User: The target is a bacterial virulence protein, possibly just one domain of it.

Target sequence: MIKSIDHIVLTAQNIEQTITFYCDVLEMQLETFAPPDGSPARQALKFGNQKINLHDAKAPYVPHAKNPTSGAIDICFLSDLSIQEWIKRFGSHNIPIENGPVQKTGATGPLMSIYVRDPDGSLIEISNQI

Starting binder: SLRERMLRRYTAIYERYKRESIRLQRQLGKTEEGSREFNALMAQYLKVAAKISRVPRIINALSQ

This is the structural model for those sequences.
């Protein structure tokens, strides 16, 4: 029986720009790990009890999604930092808010959300539960 | 056509509000959270954000 999402894969056009956005702006933690099969070290973005494994768009790891395309993620992150604090934070980093604040329907109840784009144009929603 | 002129008008309004929202957002980034200045800027930003949200609905209604 499925319990939760453990991780997803993000295909990045420029790994360093992606790390800068997710780690410096969203405050995720960069992890470098060595796969047990002896493959070269890989990078992931950790937050809470979950992670995002990074693939380079120029050379995606096998196996990968059928269309391992940069800019293809549309994902919502929950945060305890208020939406007003996020508006200020994105302003400090010169990241335009594309939409919001706006109320949305979340998995466990209503959300107050804002939307930004990551470096590849993936749609990133940041939400407070309300 | 009339509809083409209305579409150009609403696109220009949207672009103007987007530029204003970006300007306000940058100012908020440099302003101390909780200050009187921050609260005033946030109120302005939220008004502009609400206007931005309404423009697509107006365009869609005109398409009906």
């Amino acid at each position: 029986m499925i319990k939760s999402i453990d991780h997803i894969v993000l295909t990045a056009q420029n790994i360093e720009q992606t790390i800068t956005f997710y780690c410096d702006v969203l405050e995720m933690q960069l992890e470098t790990f060595a796969p047990p099969d002896g493959s070269p070290a890989r990078q992931a973005l950790k937050f809470g009890n979950q992670k995002i494994n990074l693939h380079d768009a120029k050379a995606p790891y096998v196996p990968h999604a059928k269309n391992p395309t940069s800019g293809a993620i549309d994902i919502c992150f929950l945060s305890d930092l208020s939406i007003q604090e996020w508006i200020k934070r994105f302003g400090s980093h010169n990241i335009p808010i594309e939409n919001g604040p706006v109320q949305k329907t979340g998995a466990t109840g209503p959300l107050m959300s804002i939307y930004v784009r990551d470096p590849d144009g993936s749609l990133i929603e940041i939400s407070n539960q309300i | 056509s009339l509809r083409e002129r209305m579409l150009r008008r609403y696109t220009a309004i949207y672009e103007r509000y987007k530029r204003e929202s970006i300007r306000l957002q940058r100012q908020l980034g440099k302003t101390e959270e909780g200050s009187r200045e921050f609260n005033a800027l946030m109120a302005q930003y939220l008004k502009v954000a609400a206007k931005i949200s309404r423009v697509p609905r107006i365009i869609n209604a005109l398409s009906q």

All structures and binding outcomes here are computed, not measured.

Does G29L in the binder weaken or strengthen binding?

Expert: It weakens predicted binding sharply. In the starting design, G29 in helix 1 makes backbone hydrogen bonds to the target's K88 and S92. With leucine there is no reliable bound structure, perhaps because such a close approach leaves little room for a side chain. The starting design remains the template, the best design so far, on which each candidate is built.

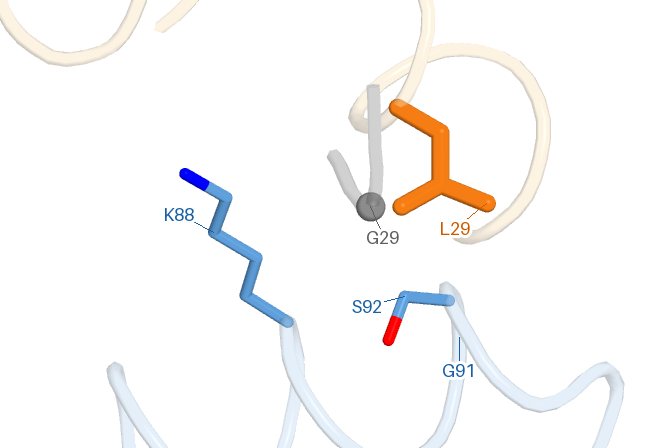
G29L is shown with the target's K88, G91 and S92, with the old side chain gray, the new one orange and target residues blue. Each close-up shows one of several predicted models, with close polar atoms joined by dashes; the discussion ignores those that don't recur across predictions.

User: Compared with the template, does the K18L candidate have improved binding?

Expert: Yes, predicted binding improves. K18 in helix 1 hydrogen-bonds to the backbone of the target's I97, whereas leucine only grazes I97 and E98. Elsewhere, the binder's Y14 gains a hydrogen bond to the target's E98 backbone and its S53 settles against the target's V102, while its E33 stops resting on the target's E85. The benefit may come from these shifts more than from leucine's own contacts. K18L joins the template.

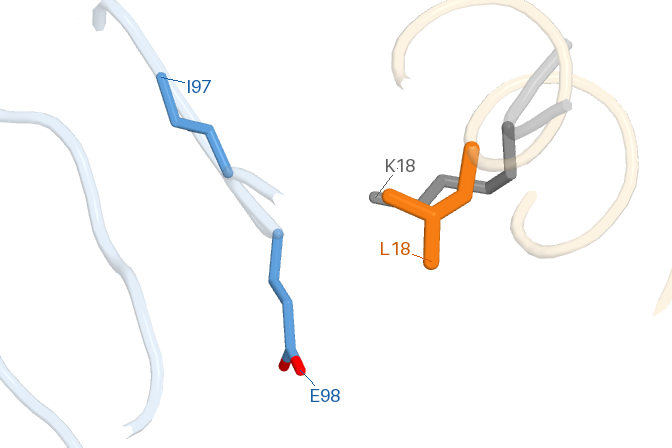
K18L is shown beside the target's I97 and E98.

User: Would A49N hurt the binder's grip on the target?

Expert: Yes, it is predicted to weaken binding greatly. A49 in helix 2 lightly brushes the target's G100 and P101. Asparagine adds a hydrogen bond to the G100 backbone, but the binder's S53 loses its contact with the target's V102. A larger, polar side chain may fit poorly this close to the target loop, so alanine stays.

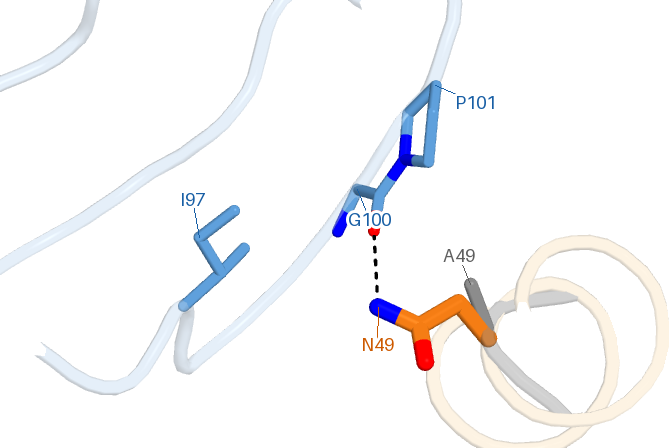
A49N is shown with the target's I97, G100 and P101.

User: Does L18Y/L46I weaken or strengthen binding?

Expert: It weakens modelled binding. Tyrosine at binder position 18 skims the target's P96 as well as I97 and E98, without gaining a firm hold. In helix 2, L46 rests on the target's P101, while isoleucine finds no lasting contact. The binder's S53 also leaves the target's V102. This candidate alone cannot separate the two substitutions, and neither is kept.

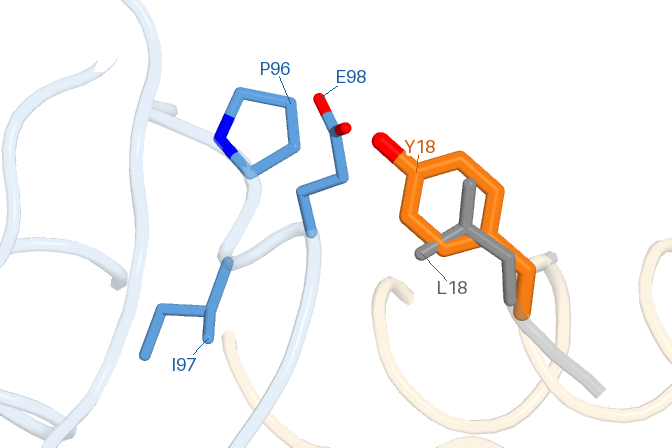
L18Y is shown near the target's P96, I97 and E98.

User: Does L28D bind better than the template?

Expert: No, predicted binding declines steeply. L28 in helix 1 makes only glancing contact with the target's I87 and K88, yet the aspartate candidate cannot be placed on the target with confidence. Aspartate is a poor helix former and is costly to shield from water, either of which could matter. Leucine stays.

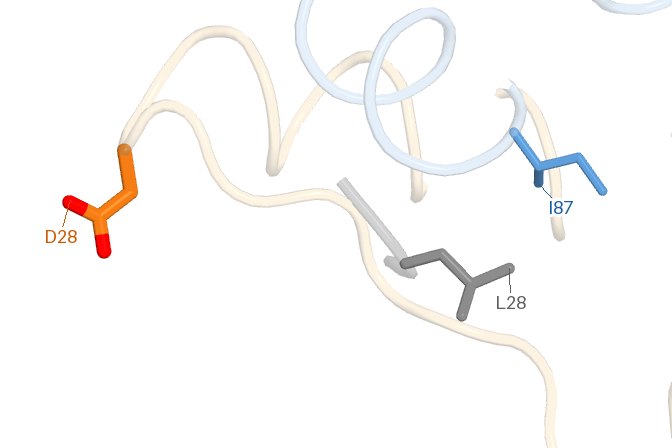
L28D is overlaid on the earlier design's pose, beside the target's I87.

User: Would E33L/I52M loosen the binder's hold?

Expert: No, it is expected to tighten it. E33, in the binder's loop, puts a negative charge near the target's negative E85. Leucine removes that charge and lies against E85 and K88. In helix 2, I52 grazes the target's E98 and N99, and methionine adds only a light touch on I97. The binder's S53 loses its contact with the target's V102. Relief of charge repulsion is a plausible explanation, though neither substitution is tested alone. Both enter the template.

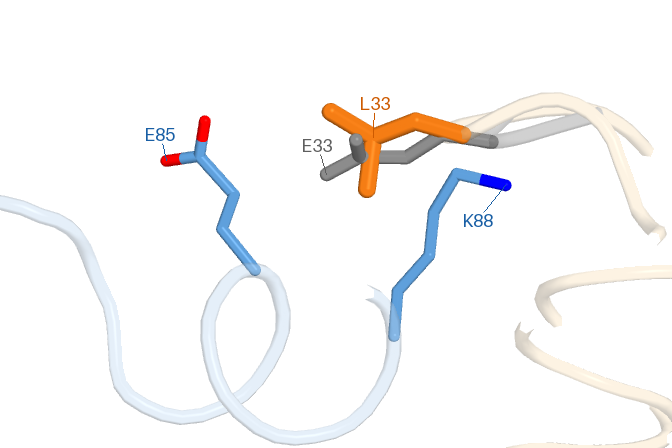
E33L is shown with the target's E85 and K88.

User: Does Q25N weaken or strengthen binding?

Expert: Neither; predicted binding is steady. Q25 in helix 1 sits against the target's G91 and I97 and hydrogen-bonds to the backbones of I95 and I97. The shorter asparagine only brushes those residues, along with I87 and F90. The contacts do not explain why losing these bonds costs so little. The template keeps glutamine.

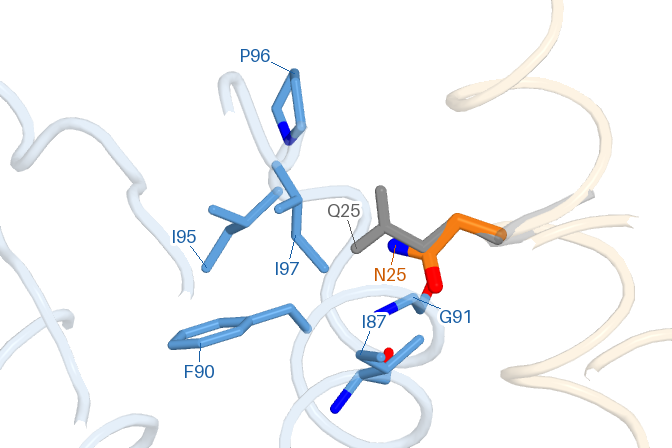
Q25N is shown among the target's I87, F90, G91, I95, P96 and I97.

User: Against the template, is binding improved with F38E/S53A?

Expert: No, computed binding declines. Both positions are in helix 2. F38 leans on the target's K88, and glutamate keeps that contact while adding a salt bridge. In this template S53 hydrogen-bonds to the target's N99 and G100 backbone, whereas alanine merely grazes N99.

The binder's Q25 gains a bond to the target's I87 backbone, but G29 loses its bonds to the target's K88 and S92, and L33 parts from the target's E85. The salt bridge apparently cannot offset the losses, though the blame cannot be divided. Neither substitution is kept.

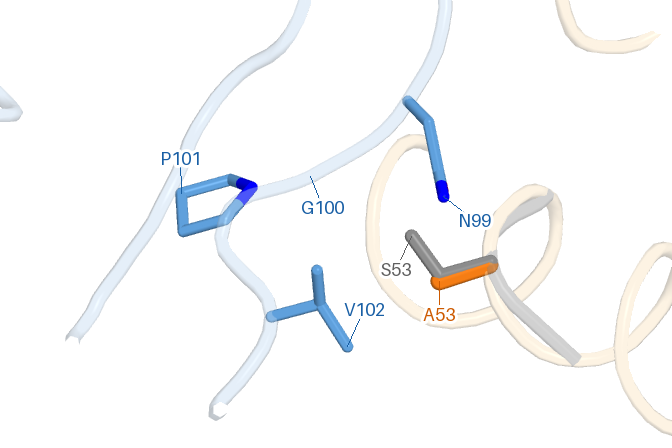
S53A is shown with the target's N99, G100, P101 and V102.

User: Would L28Y/A49G hurt the binder's grip?

Expert: Yes, the predicted loss is large. In the template, the backbone of L28 hydrogen-bonds to the target's K88, and A49 skims the target's G100 and P101. The candidate has no dependable bound structure to compare. Tyrosine might crowd the end of helix 1, or glycine might destabilize helix 2. The template is unchanged.

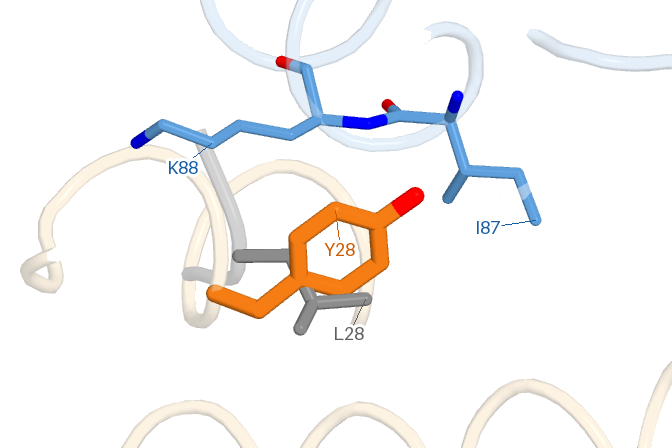
L28Y is overlaid on the earlier design's pose, with the target's I87 and K88.

User: Does G29D make binding weaker or stronger?

Expert: Weaker, by prediction. Aspartate keeps glycine's backbone bond to the target's K88 and presses against G91 and S92, but the hydrogen bond to S92 goes. The binder's Q25 trades its bonds to the target's I95 and I97 backbones for one to I87. Together with G29L, this suggests that a side chain here disturbs the seating of helix 1. Glycine stays.

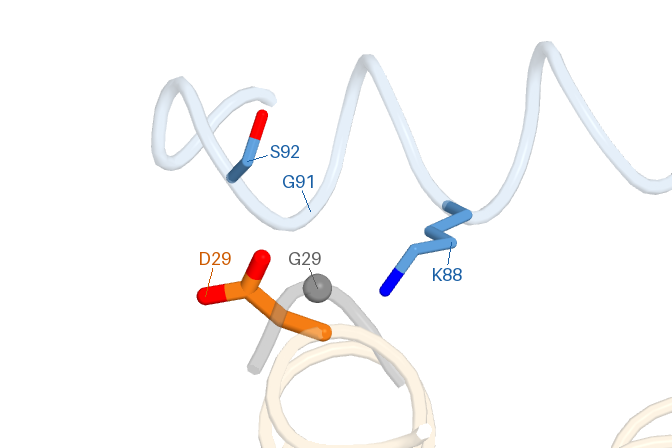
G29D is shown beside the target's K88, G91 and S92.

User: Does A12E/Q25N improve on the template?

Expert: No, modelled binding is on a par. Position 12 in helix 1 has no persistent target contact as either alanine or glutamate. Asparagine at position 25 bonds to the target's I87 backbone in place of glutamine's bonds to I95 and I97, which may partly compensate. Neither substitution is carried forward.

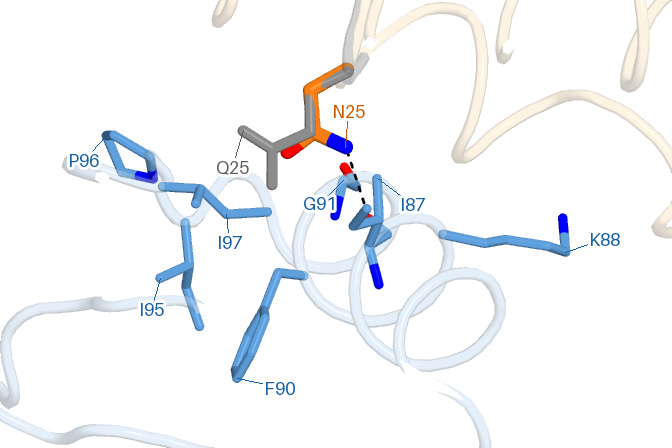
Q25N is shown with the target's I87, K88, F90, G91, I95, P96 and I97.

User: Would L18V hurt the binder's hold?

Expert: Yes, it is expected to weaken binding severely. The binder's L18 just reaches the target's I97 and E98, while valine makes no consistent contact. The binder's Q25 gains contact with the target's P96. These small changes hardly account for so large a drop. Valine is shorter and branches next to the backbone, so it may also suit helix 1 less well. Leucine stays.

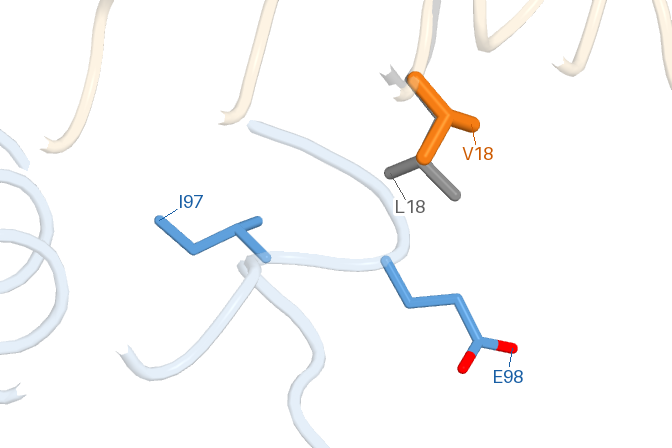
L18V is shown near the target's I97 and E98.

User: Does P56V weaken or strengthen binding?

Expert: It strengthens predicted binding. P56 in helix 2 scarcely meets the target's N99, whereas valine nestles against it. Valine also supplies the backbone NH that proline lacks, so the gain may reflect a more regular helix as well as closer contact. P56V joins the template.

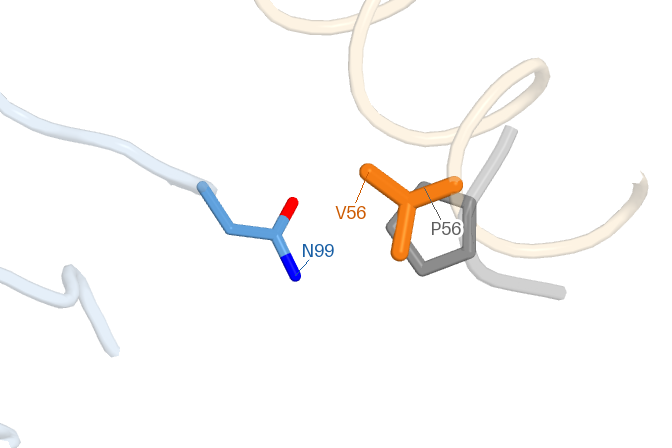
P56V is shown with the target's N99.

User: Compared with this template, does L46I alone improve binding?

Expert: No, computed binding is about the same. In this candidate isoleucine rests on the target's P101 just as leucine does, so either hydrophobic side chain seems to serve. That points toward L18Y as the problem in L18Y/L46I, although the template has changed since then. L46 stays.

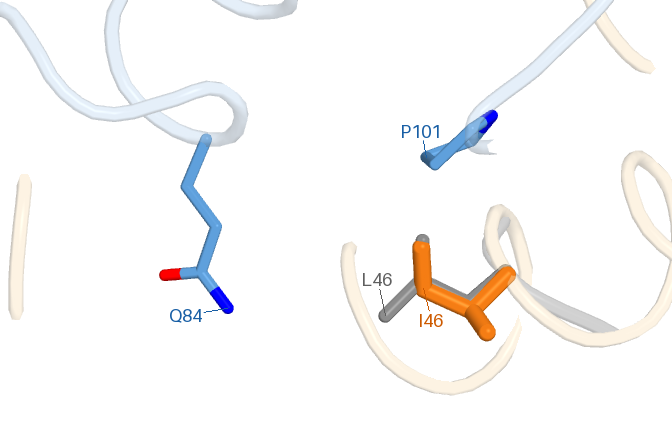
L46I is shown with the target's Q84 and P101.

User: Would R26H hurt the binder's grip?

Expert: No, binding is predicted to hold steady. R26 in helix 1 brushes the target's G91 and N94, and histidine forms a hydrogen bond to N94. That bond may do little more than replace bonds to water. The template keeps arginine.

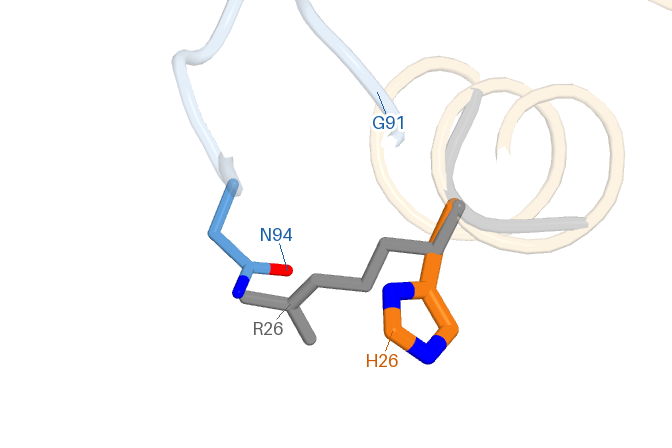
R26H is shown beside the target's G91 and N94.

User: Does Y14F weaken or strengthen binding?

Expert: It weakens modelled binding. Y14 in helix 1 hydrogen-bonds to the backbone of the target's E98. Phenylalanine keeps the ring but lacks the hydroxyl, leaving only faint contact with E98, which suggests that this bond matters. Tyrosine stays.

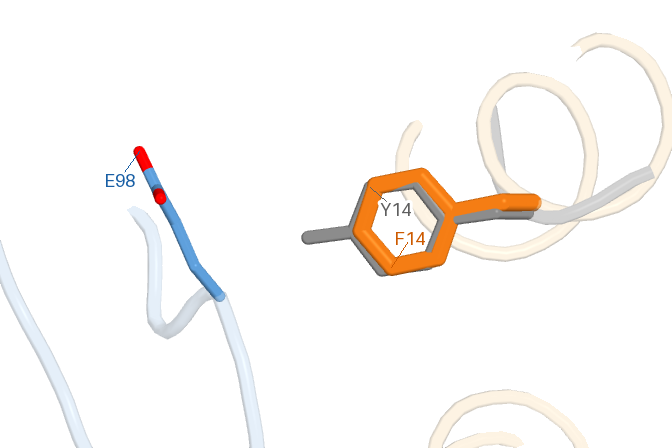
Y14F is shown with the target's E98.

User: Which design is best overall?

Expert: The one carrying K18L/E33L/I52M/P56V. It is predicted to bind far better than the starting design, and its interface is modelled with confidence.

Final binder: SLRERMLRRYTAIYERYLRESIRLQRQLGKTELGSREFNALMAQYLKVAAKMSRVVRIINALSQ

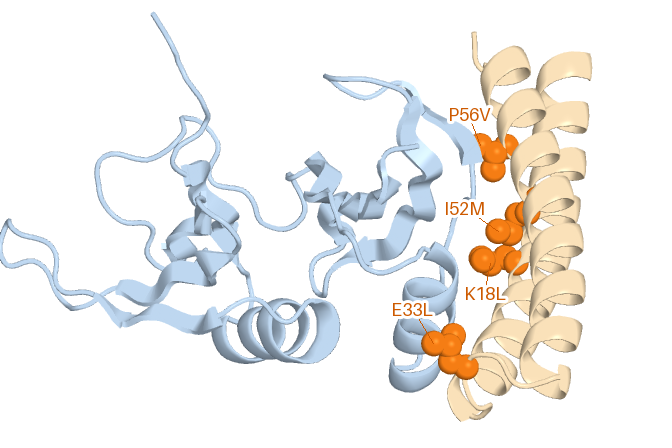
The final complex is shown with the target pale blue, the binder pale orange and the side chains that differ from the start as orange spheres.

User: What does this target want from a binder?

Expert: The predictions favor a largely hydrophobic face supported by hydrogen bonds, many involving backbone atoms. Along the target's helix, the binder's L33, F38, M42 and Y45 cover Q84, E85, I87 and K88, while the backbones of the binder's L28, G29 and T31 hold the target's K88. In the binder, this region favors leucine at 28, glycine at 29 and probably a nonpolar residue over an acid at 33.

Along the target's stretch from I95 to P101, the binder's I22 and L46 rest on the two prolines, and its Y14, Q25 and S53 supply hydrogen bonds. The predictions favor tyrosine at binder position 14, leucine at 18, alanine at 49 and valine over proline at 56. Position 25 accepts glutamine or asparagine, and 46 leucine or isoleucine. Support for M52 and S53 comes only from paired substitutions.

They disfavor leucine or aspartate at 29, aspartate at 28, valine at 18, asparagine at 49 and loss of the hydroxyl at 14. An added hydrogen bond or salt bridge does not by itself promise stronger predicted binding, especially when existing contacts are lost along the way.